Interviewer: The target is a bacterial DUF1127 domain-containing protein: MHIDVLDFAPAATRPAGAFARLRAAVARRVAERREYNRVYSELLKLDRREMDELGIGPADFDAIARGTYRR

The starting binder is a nanobody, numbered sequentially along its chain: EVQLVESGGGLVQPGRSLTLSCAASGFTGPPIMTGWYRQAPGKQRELVAAILAGVTFYADSVKGRFTISRDNAKNSIYLQMNSLRPEDTALYYCARKQAINPGSAYWYWGQGTQVTVSS

Structure prediction before any mutation:
Amino acid sequence: MHIDVLDFAPAATRPAGAFARLRAAVARRVAERREYNRVYSELLKLDRREMDELGIGPADFDAIARGTYRR
Amino acid sequence: EVQLVESGGGLVQPGRSLTLSCAASGFTGPPIMTGWYRQAPGKQRELVAAILAGVTFYADSVKGRFTISRDNAKNSIYLQMNSLRPEDTALYYCARKQAINPGSAYWYWGQGTQVTVSS
Repeated sequence: MHIDVLDFAPAATRPAGAFARLRAAVARRVAERREYNRVYSELLKLDRREMDELGIGPADFDAIARGTYRR
Repeated sequence: EVQLVESGGGLVQPGRSLTLSCAASGFTGPPIMTGWYRQAPGKQRELVAAILAGVTFYADSVKGRFTISRDNAKNSIYLQMNSLRPEDTALYYCARKQAINPGSAYWYWGQGTQVTVSS
């Protein structure tokens, strides 16, 4: 049986990928925070009748603004 | 000058589907909240579905059967009503909460479109 070649698997290199992943992660966190703040500020504009119609209260605002609200 | 125009109501058999449309015109800026209300004879008007800040809300009685959607390019909202039941029979109103000034807002209503679900 022949071992004809010492085949080296090429090293996976991603030097530019690390910077791109970091920038994407930061951008995603900024976008998530902006969306949270936008939704929360809209919820603060609701009066009591509107909250009752939606079936929500102030305790629900955080979950709604995070996108984890289940109703 | 502002207007909400509903369409798509009608008489249908139980189990069938309808799509309601509401076109908005004359408004400046996006709504704070927009959606569909309904009123059956002898009953109070009730919220059916709404969009607030891109989040959708549904009355328990319609959840899983009705879907609200919005097309910002057409300044319109829709209500897809599936598996219709006789108890869904009502006059359906498009409604929109719109900012007038900082800290103040007003509700605008369409004239309504009748949905009748009967054998």

Designer: Every structure and effect described here is computed, not measured.

Interviewer: What happens when the binder takes two swaps in its CDR3 loop, Lys97 to Glu and Trp107 to Gln?

Designer: Both old residues hold target Glu50, the lysine by a salt bridge and the tryptophan by a hydrogen bond. The mutant is predicted to diminish binding sharply. It has no reliable modelled placement, but an acid facing Glu50 would plausibly turn attraction into repulsion. The two swaps' effects cannot be separated.

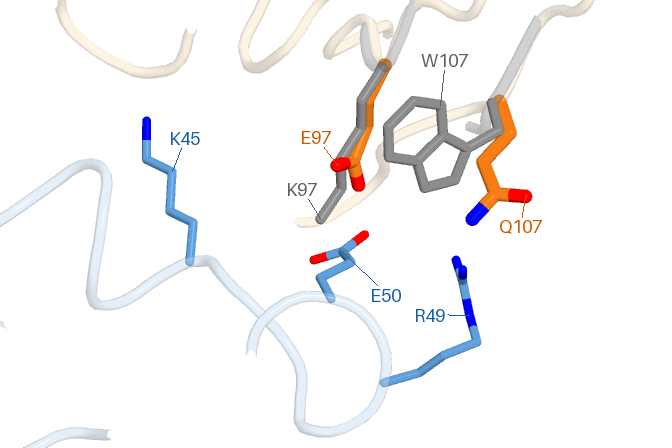
Lys97 to Glu and Trp107 to Gln are overlaid on the starting pose near target Lys45, Arg49 and Glu50, with old side chains gray, new ones orange and target residues blue. These views use one predicted model apiece and draw its polar contacts as dashes; some don't hold up in repeat predictions, and the text doesn't count them.

Interviewer: What about Leu52 to Trp, in CDR2?

Designer: Leu52 rests against target Leu43 and Leu46. Tryptophan is predicted to diminish binding greatly. Its contacts are uncertain, though the rigid double ring may be too bulky for this hydrophobic patch.

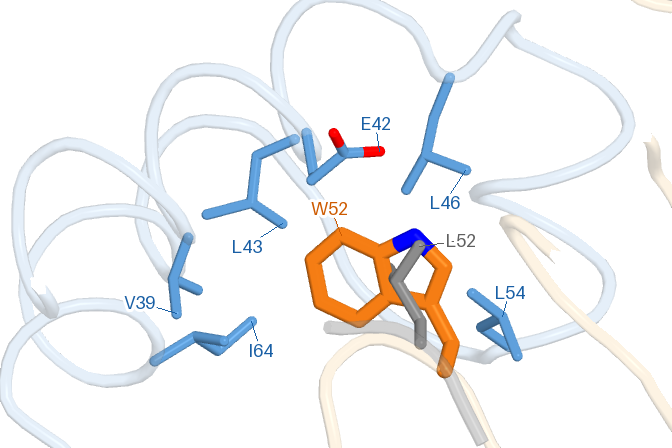
Leu52 to Trp is shown with target Leu43, Leu46 and Leu54.

Interviewer: And Leu52 to Arg?

Designer: This replaces the same contact with two target leucines, and predicted binding stays about level. Arg52 keeps target Leu46 and forms a salt bridge to Glu50, while binder Ala53, Lys97 and Trp107 each give up an interaction. A flexible chain may fit where a ring cannot, with gains and losses cancelling. The starting binder remains the parent sequence, on which further swaps are made.

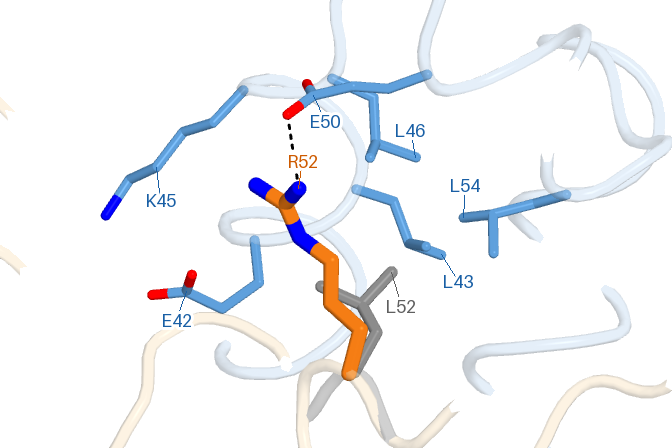
Leu52 to Arg is shown with target Leu43, Leu46 and Glu50.

Interviewer: How does Ile32 to Leu fare together with Phe57 to Met?

Designer: Ile32, in CDR1, only grazes target Glu42, whereas Phe57, in CDR2, lies among target Leu54, Ile56, Ile64 and Tyr69. The pair is predicted to diminish binding. No dependable pose emerges. Losing the aromatic ring is a plausible cause, but this mutant alone cannot show that.

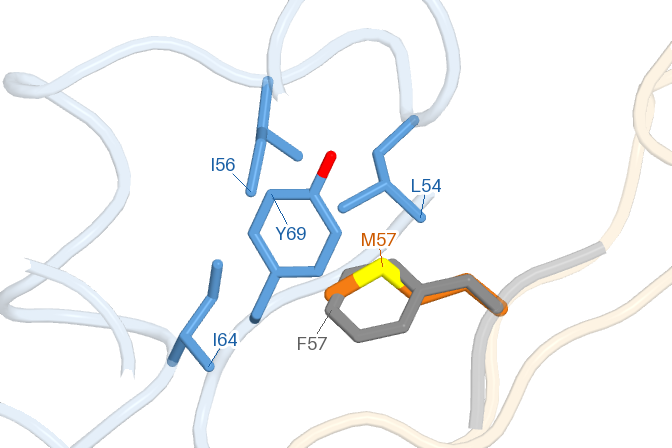
Phe57 to Met appears among target Leu54, Ile56, Ile64 and Tyr69.

Interviewer: Suppose the swaps are Met33 to Phe, Ala53 to Ser, Phe57 to Trp and Tyr58 to Gly.

Designer: Met33 touches target Leu54, Ala53 meets target Val39 and Glu42, Phe57 fills its hydrophobic site, and Tyr58 brushes target Arg71. Together the swaps are predicted to diminish binding severely. The new arrangement is unresolved. Two enlarged side chains near target Leu54 might crowd each other, though no single swap can be blamed.

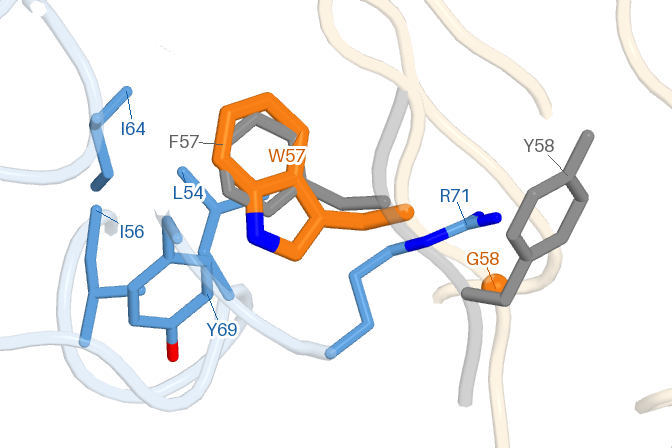
Phe57 to Trp and Tyr58 to Gly appear with target Leu54, Ile64, Tyr69 and Arg71.

Interviewer: What does Phe57 to Val do by itself?

Designer: The ring spans target Leu54, Ile56, Ile64 and Tyr69, and valine is predicted to diminish binding by a wide margin. The binder can no longer be placed with confidence. Valine is hydrophobic too, so the likely problem is its short reach.

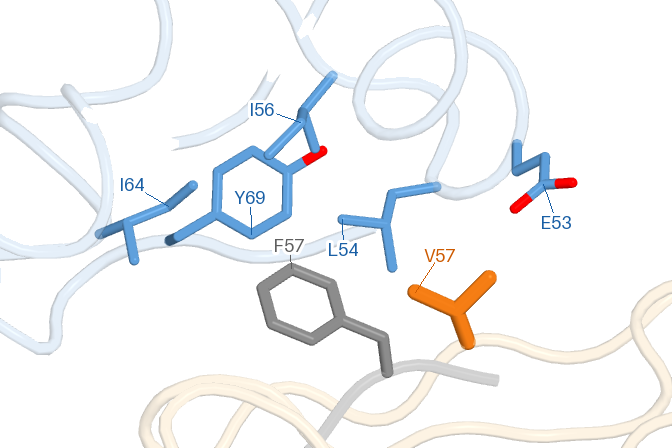
Phe57 to Val is drawn with target Leu54, Ile56, Ile64 and Tyr69.

Interviewer: How about Ala53 to Pro, Val55 to Gly, Phe57 to Thr and Lys97 to Ser?

Designer: On the target, Ala53 contacts Val39 and Glu42, Val55 contacts Ile64, Phe57 covers the patch around Ile56, and Lys97 pairs with Glu50. This combination is predicted to diminish binding heavily. Its pose is uncertain, but it probably strips away hydrophobic packing and a salt bridge at once.

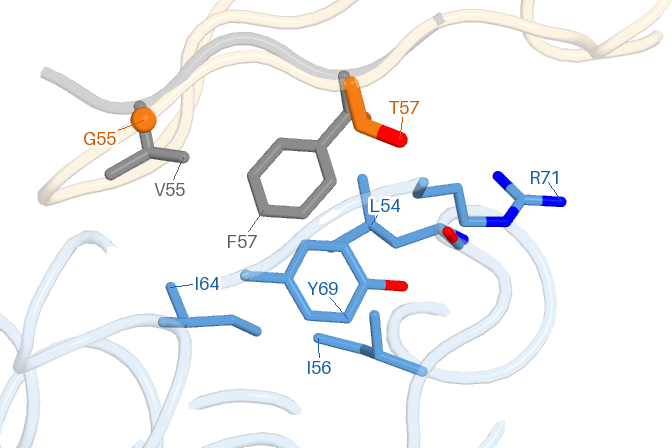
Phe57 to Thr and Val55 to Gly are overlaid on the parent pose near target Ile56, Ile64 and Tyr69.

Interviewer: And Lys97 to Phe alone?

Designer: Lys97 lies against target Glu50 and complements its charge. The swap is predicted to diminish binding strongly. There is no trustworthy structure to inspect, but a neutral ring cannot make the salt bridge and probably suits this polar spot poorly.

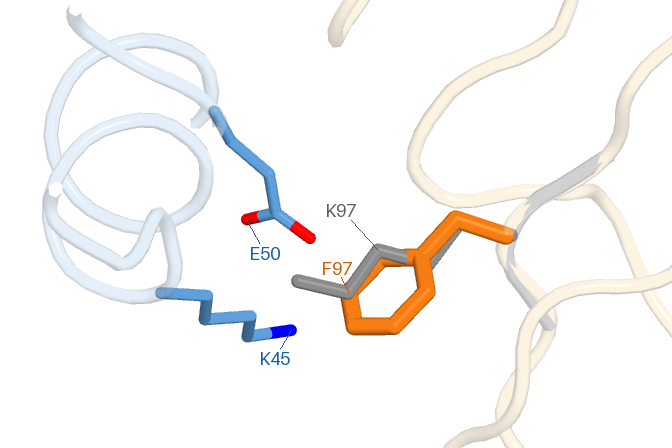
Lys97 to Phe is overlaid on the parent pose beside target Lys45 and Glu50.

Interviewer: What of Ile32 to Val, Met33 to Val, Ala53 to Tyr and Lys97 to Arg?

Designer: Ile32 skims target Glu42, Met33 meets target Leu54, Ala53 sits against target Val39 and Glu42, and Lys97 bridges to target Glu50. The set is predicted to diminish binding, and its contacts are unclear. Keeping the positive charge is apparently not enough here. Arginine's shape, the smaller valines or the bulky tyrosine could each contribute.

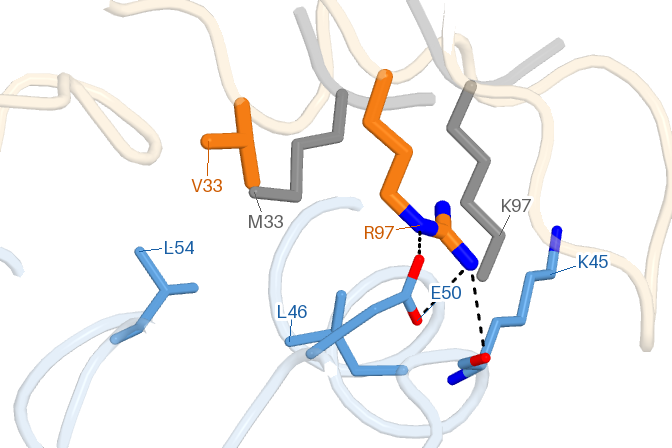
Lys97 to Arg and Met33 to Val appear with target Lys45, Leu46, Glu50 and Leu54.

Interviewer: What follows from Tyr58 to Asn?

Designer: Tyr58 makes only glancing contact with target Arg71. Predicted binding is essentially unchanged. Asparagine touches Arg71 just as lightly, and binder Lys63 loses its packing there, suggesting that this edge matters little. The parent sequence keeps tyrosine.

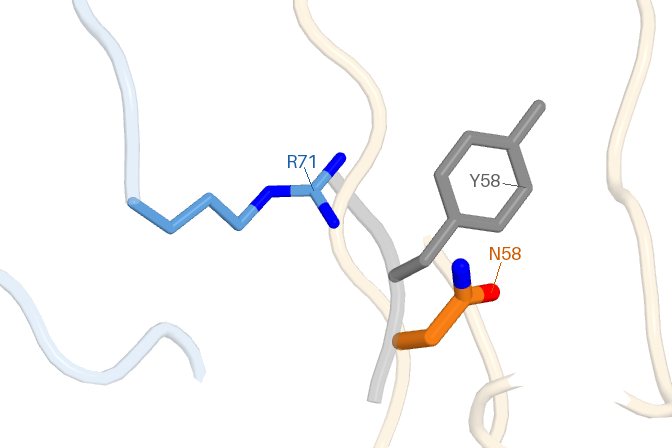
Tyr58 to Asn is shown beside target Arg71.

Interviewer: And Phe57 to Met on its own?

Designer: Phenylalanine reaches target Leu54, Ile56, Ile64 and Tyr69. Methionine is predicted to diminish binding, though less than valine. It retains Leu54 and Ile56 but misses Ile64 and Tyr69, and a new hydrogen bond from binder Lys97 to the target Lys45 backbone does not make up the difference. A long, slim chain seems only a partial substitute for the ring.

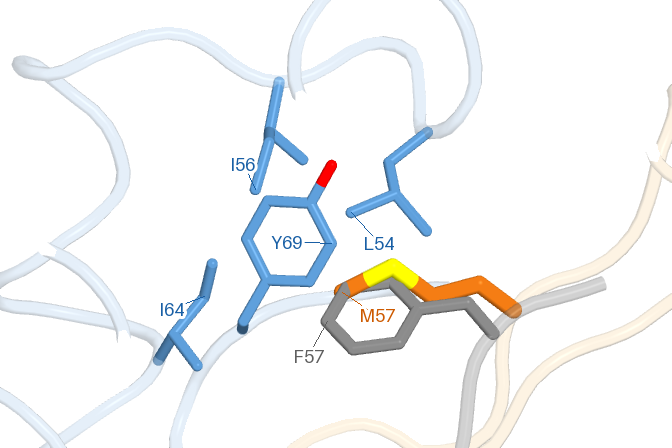
Phe57 to Met is drawn with target Leu54, Ile56, Ile64 and Tyr69.

Interviewer: How do Met33 to Leu and Gly103 to Asp fare?

Designer: Met33, in CDR1, leans on target Leu54, while Gly103, in CDR3, has no consistent partner. The pair is predicted to boost binding and becomes the parent sequence. Leu33 keeps the Leu54 contact, and Asp103 just reaches target Lys45. Binder Ile32 now lies against that lysine, binder Lys97 hydrogen-bonds to its backbone, and binder Phe57 picks up target Arg71. Leucine may fit more snugly, or aspartate may attract the lysine, but neither swap is isolated.

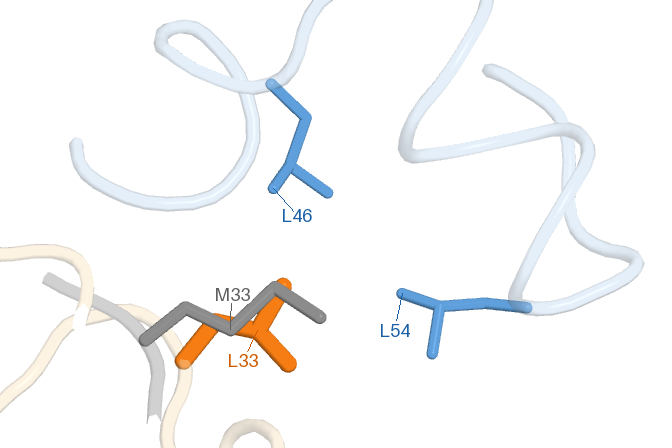
Met33 to Leu is shown with target Leu46 and Leu54.

Interviewer: What about Pro30 to Asn, Ile32 to Leu, Asn101 to Ser and Ser104 to Arg?

Designer: Pro30 grazes target Arg38, Ile32 contacts target Glu42 and Lys45, and the other two brush that lysine. The prediction is for about the same binding, so none is carried forward. Asn30 has no stable contact, Leu32 keeps only Glu42, and Ser101 and Arg104 stay at the fringe. These mostly peripheral changes may matter little or offset each other.

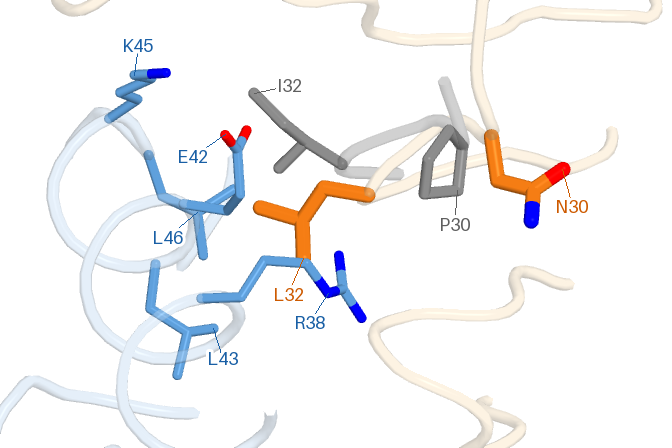
Ile32 to Leu and Pro30 to Asn appear with target Arg38, Glu42 and Lys45.

Interviewer: Suppose the mutant has Leu33 to Arg, Leu52 to Ile, Lys97 to His and Ser104 to Tyr.

Designer: Leu33 and Leu52 meet target Leu54 and Leu43, respectively. Lys97 holds target Glu50 and the backbone of target Lys45, a residue that Ser104 skims. These swaps are predicted to diminish binding drastically, leaving no credible pose. A charge against a target leucine and a mostly neutral histidine in place of the salt bridge are both plausible causes.

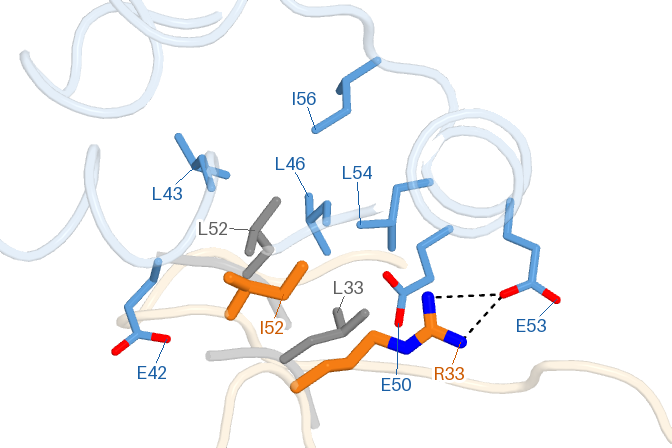
Leu52 to Ile and Leu33 to Arg appear with target Leu43, Leu46, Glu50 and Leu54.

Interviewer: What does Ile32 to Leu do alone?

Designer: Ile32 lies along target Glu42 and Lys45. By itself, leucine is predicted to diminish binding. It touches the same residues, so the contacts do not explain the loss. Its companion swaps in the mutant with Asn30 may have masked this cost.

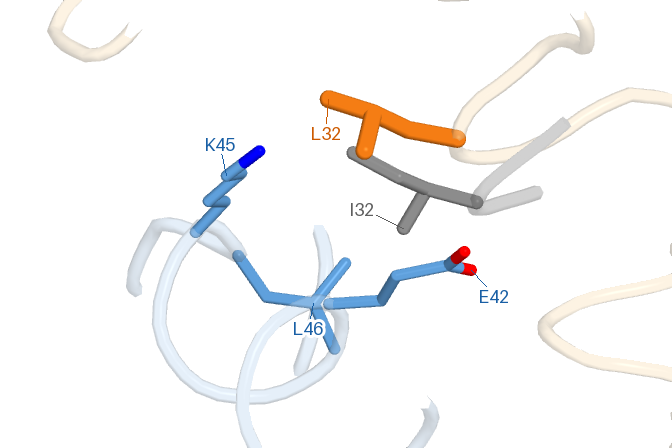
Ile32 to Leu is drawn with target Glu42, Lys45 and Leu46.

Interviewer: And Ile32 to His?

Designer: The isoleucine's partners are again target Glu42 and Lys45. Histidine is predicted to boost binding, and it enters the parent sequence. It keeps both partners, reaches target Leu46 and hydrogen-bonds to the Glu42 backbone. Binder Ala53 gains a backbone hydrogen bond to target Arg38, although binder Val55 and Phe57 lose target Tyr69. A compact ring that can both pack and hydrogen-bond probably suits this partly polar surface.

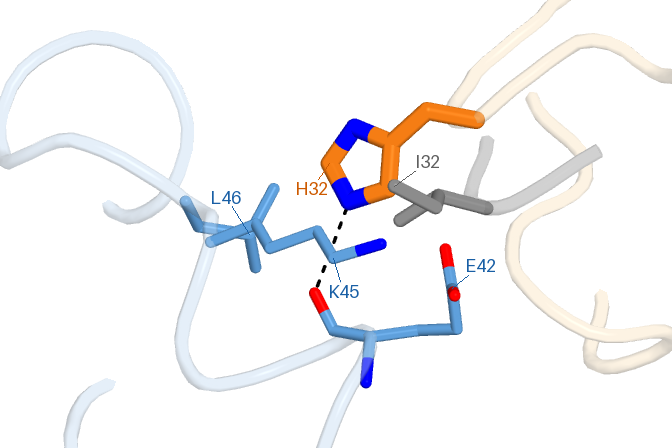
Ile32 to His is drawn with target Glu42, Lys45 and Leu46.

Interviewer: How about His32 to Arg, Ala50 to Ile, Leu52 to Trp and Ala53 to Gln?

Designer: His32 has the contacts just described, and Ala50 lightly touches target Leu54. Leu52 covers target Glu42, Leu43 and Leu46, while Ala53 meets target Arg38, Val39 and Glu42. The mutant is predicted to diminish binding greatly. Arg32 turns to a salt bridge with target Glu50, Ile50 and Trp52 both press on target Leu54, and Gln53 loses target Val39. Binder framework residues Tyr37 and Leu47 lose their packing against target Glu53. The added bulk may pry the framework away, which would fit the poor result for Trp52 alone.

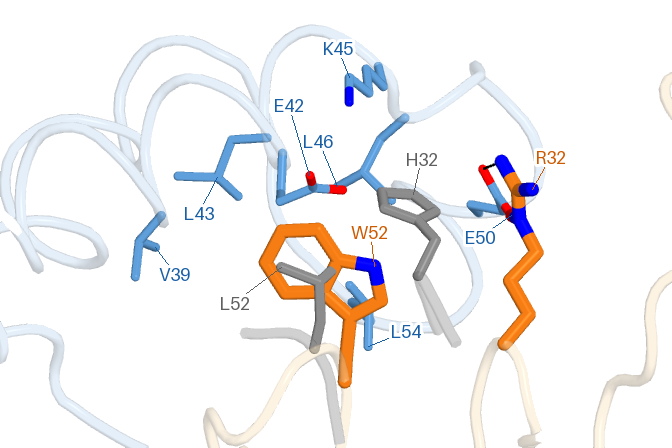
Leu52 to Trp and His32 to Arg appear with target Glu42, Leu43, Leu46, Glu50 and Leu54.

Interviewer: What about His32 to Ile, Val55 to Tyr, Tyr106 to Arg and Trp107 to Thr?

Designer: His32 bonds to the target Glu42 backbone, Val55 touches target Ile64, Tyr106 has no regular partner, and Trp107 hydrogen-bonds to target Glu50. This set is predicted to boost binding, and all four swaps are kept. Tyr55 lies against target Ile64, Gly67 and Tyr69 and hydrogen-bonds to the backbone of Gly67, Thr68 and Tyr69. Binder Leu33 adds target Leu46 and Glu50, and binder Phe57 regains target Tyr69. Ile32 and Thr107 lack their predecessors' hydrogen bonds, and Arg106 makes no steady contact. The tyrosine's hold on the target loop plausibly outweighs those losses, though no mutant isolates it.

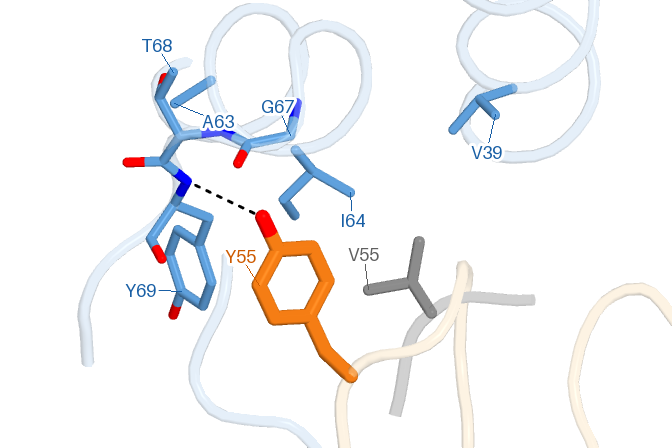
Val55 to Tyr is shown with target Ile64, Gly67, Thr68 and Tyr69.

Interviewer: Which design ranks highest overall?

Designer: That one. Relative to the start it carries Met33 to Leu, Val55 to Tyr, Gly103 to Asp, Tyr106 to Arg and Trp107 to Thr, which together are predicted to boost binding greatly, with a confidently modelled interface. Its sequence is: EVQLVESGGGLVQPGRSLTLSCAASGFTGPPILTGWYRQAPGKQRELVAAILAGYTFYADSVKGRFTISRDNAKNSIYLQMNSLRPEDTALYYCARKQAINPDSARTYWGQGTQVTVSS

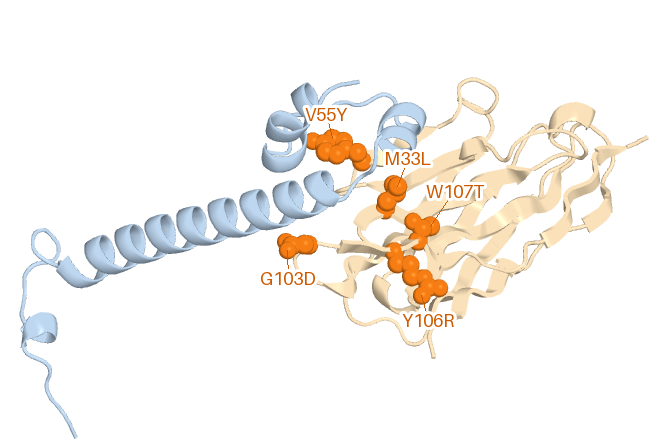
The whole final complex has the target in pale blue and the binder in pale orange, with side chains that differ from the start as orange spheres.

Interviewer: So what does this target want from a binder?

Designer: The predictions favor a fitted hydrophobic center with polar contacts around it. Binder Phe57 covers target Leu54, Ile56 and Tyr69, Leu52 meets target Leu43 and Leu46, and Leu33 lies against target Leu46 and Leu54. Beside them, binder Lys97 supplies a positive charge for target Glu50, and framework Tyr37 and Leu47 hold target Glu53.

They also favor tyrosine at binder position 55, reaching the backbone of the target loop, although it shares credit with its companion swaps, as Leu33 and Asp103 do with each other. At position 32, histidine ranks above isoleucine and leucine below it as single swaps, yet the top design has isoleucine. Position 58 tolerates asparagine, and Trp107 appears replaceable in the top design's setting.

The changes to avoid, by these predictions, are a smaller side chain at 57, a bulky ring at 52, where flexible arginine is tolerated, and trading the charge of Lys97 for a hydrophobic ring.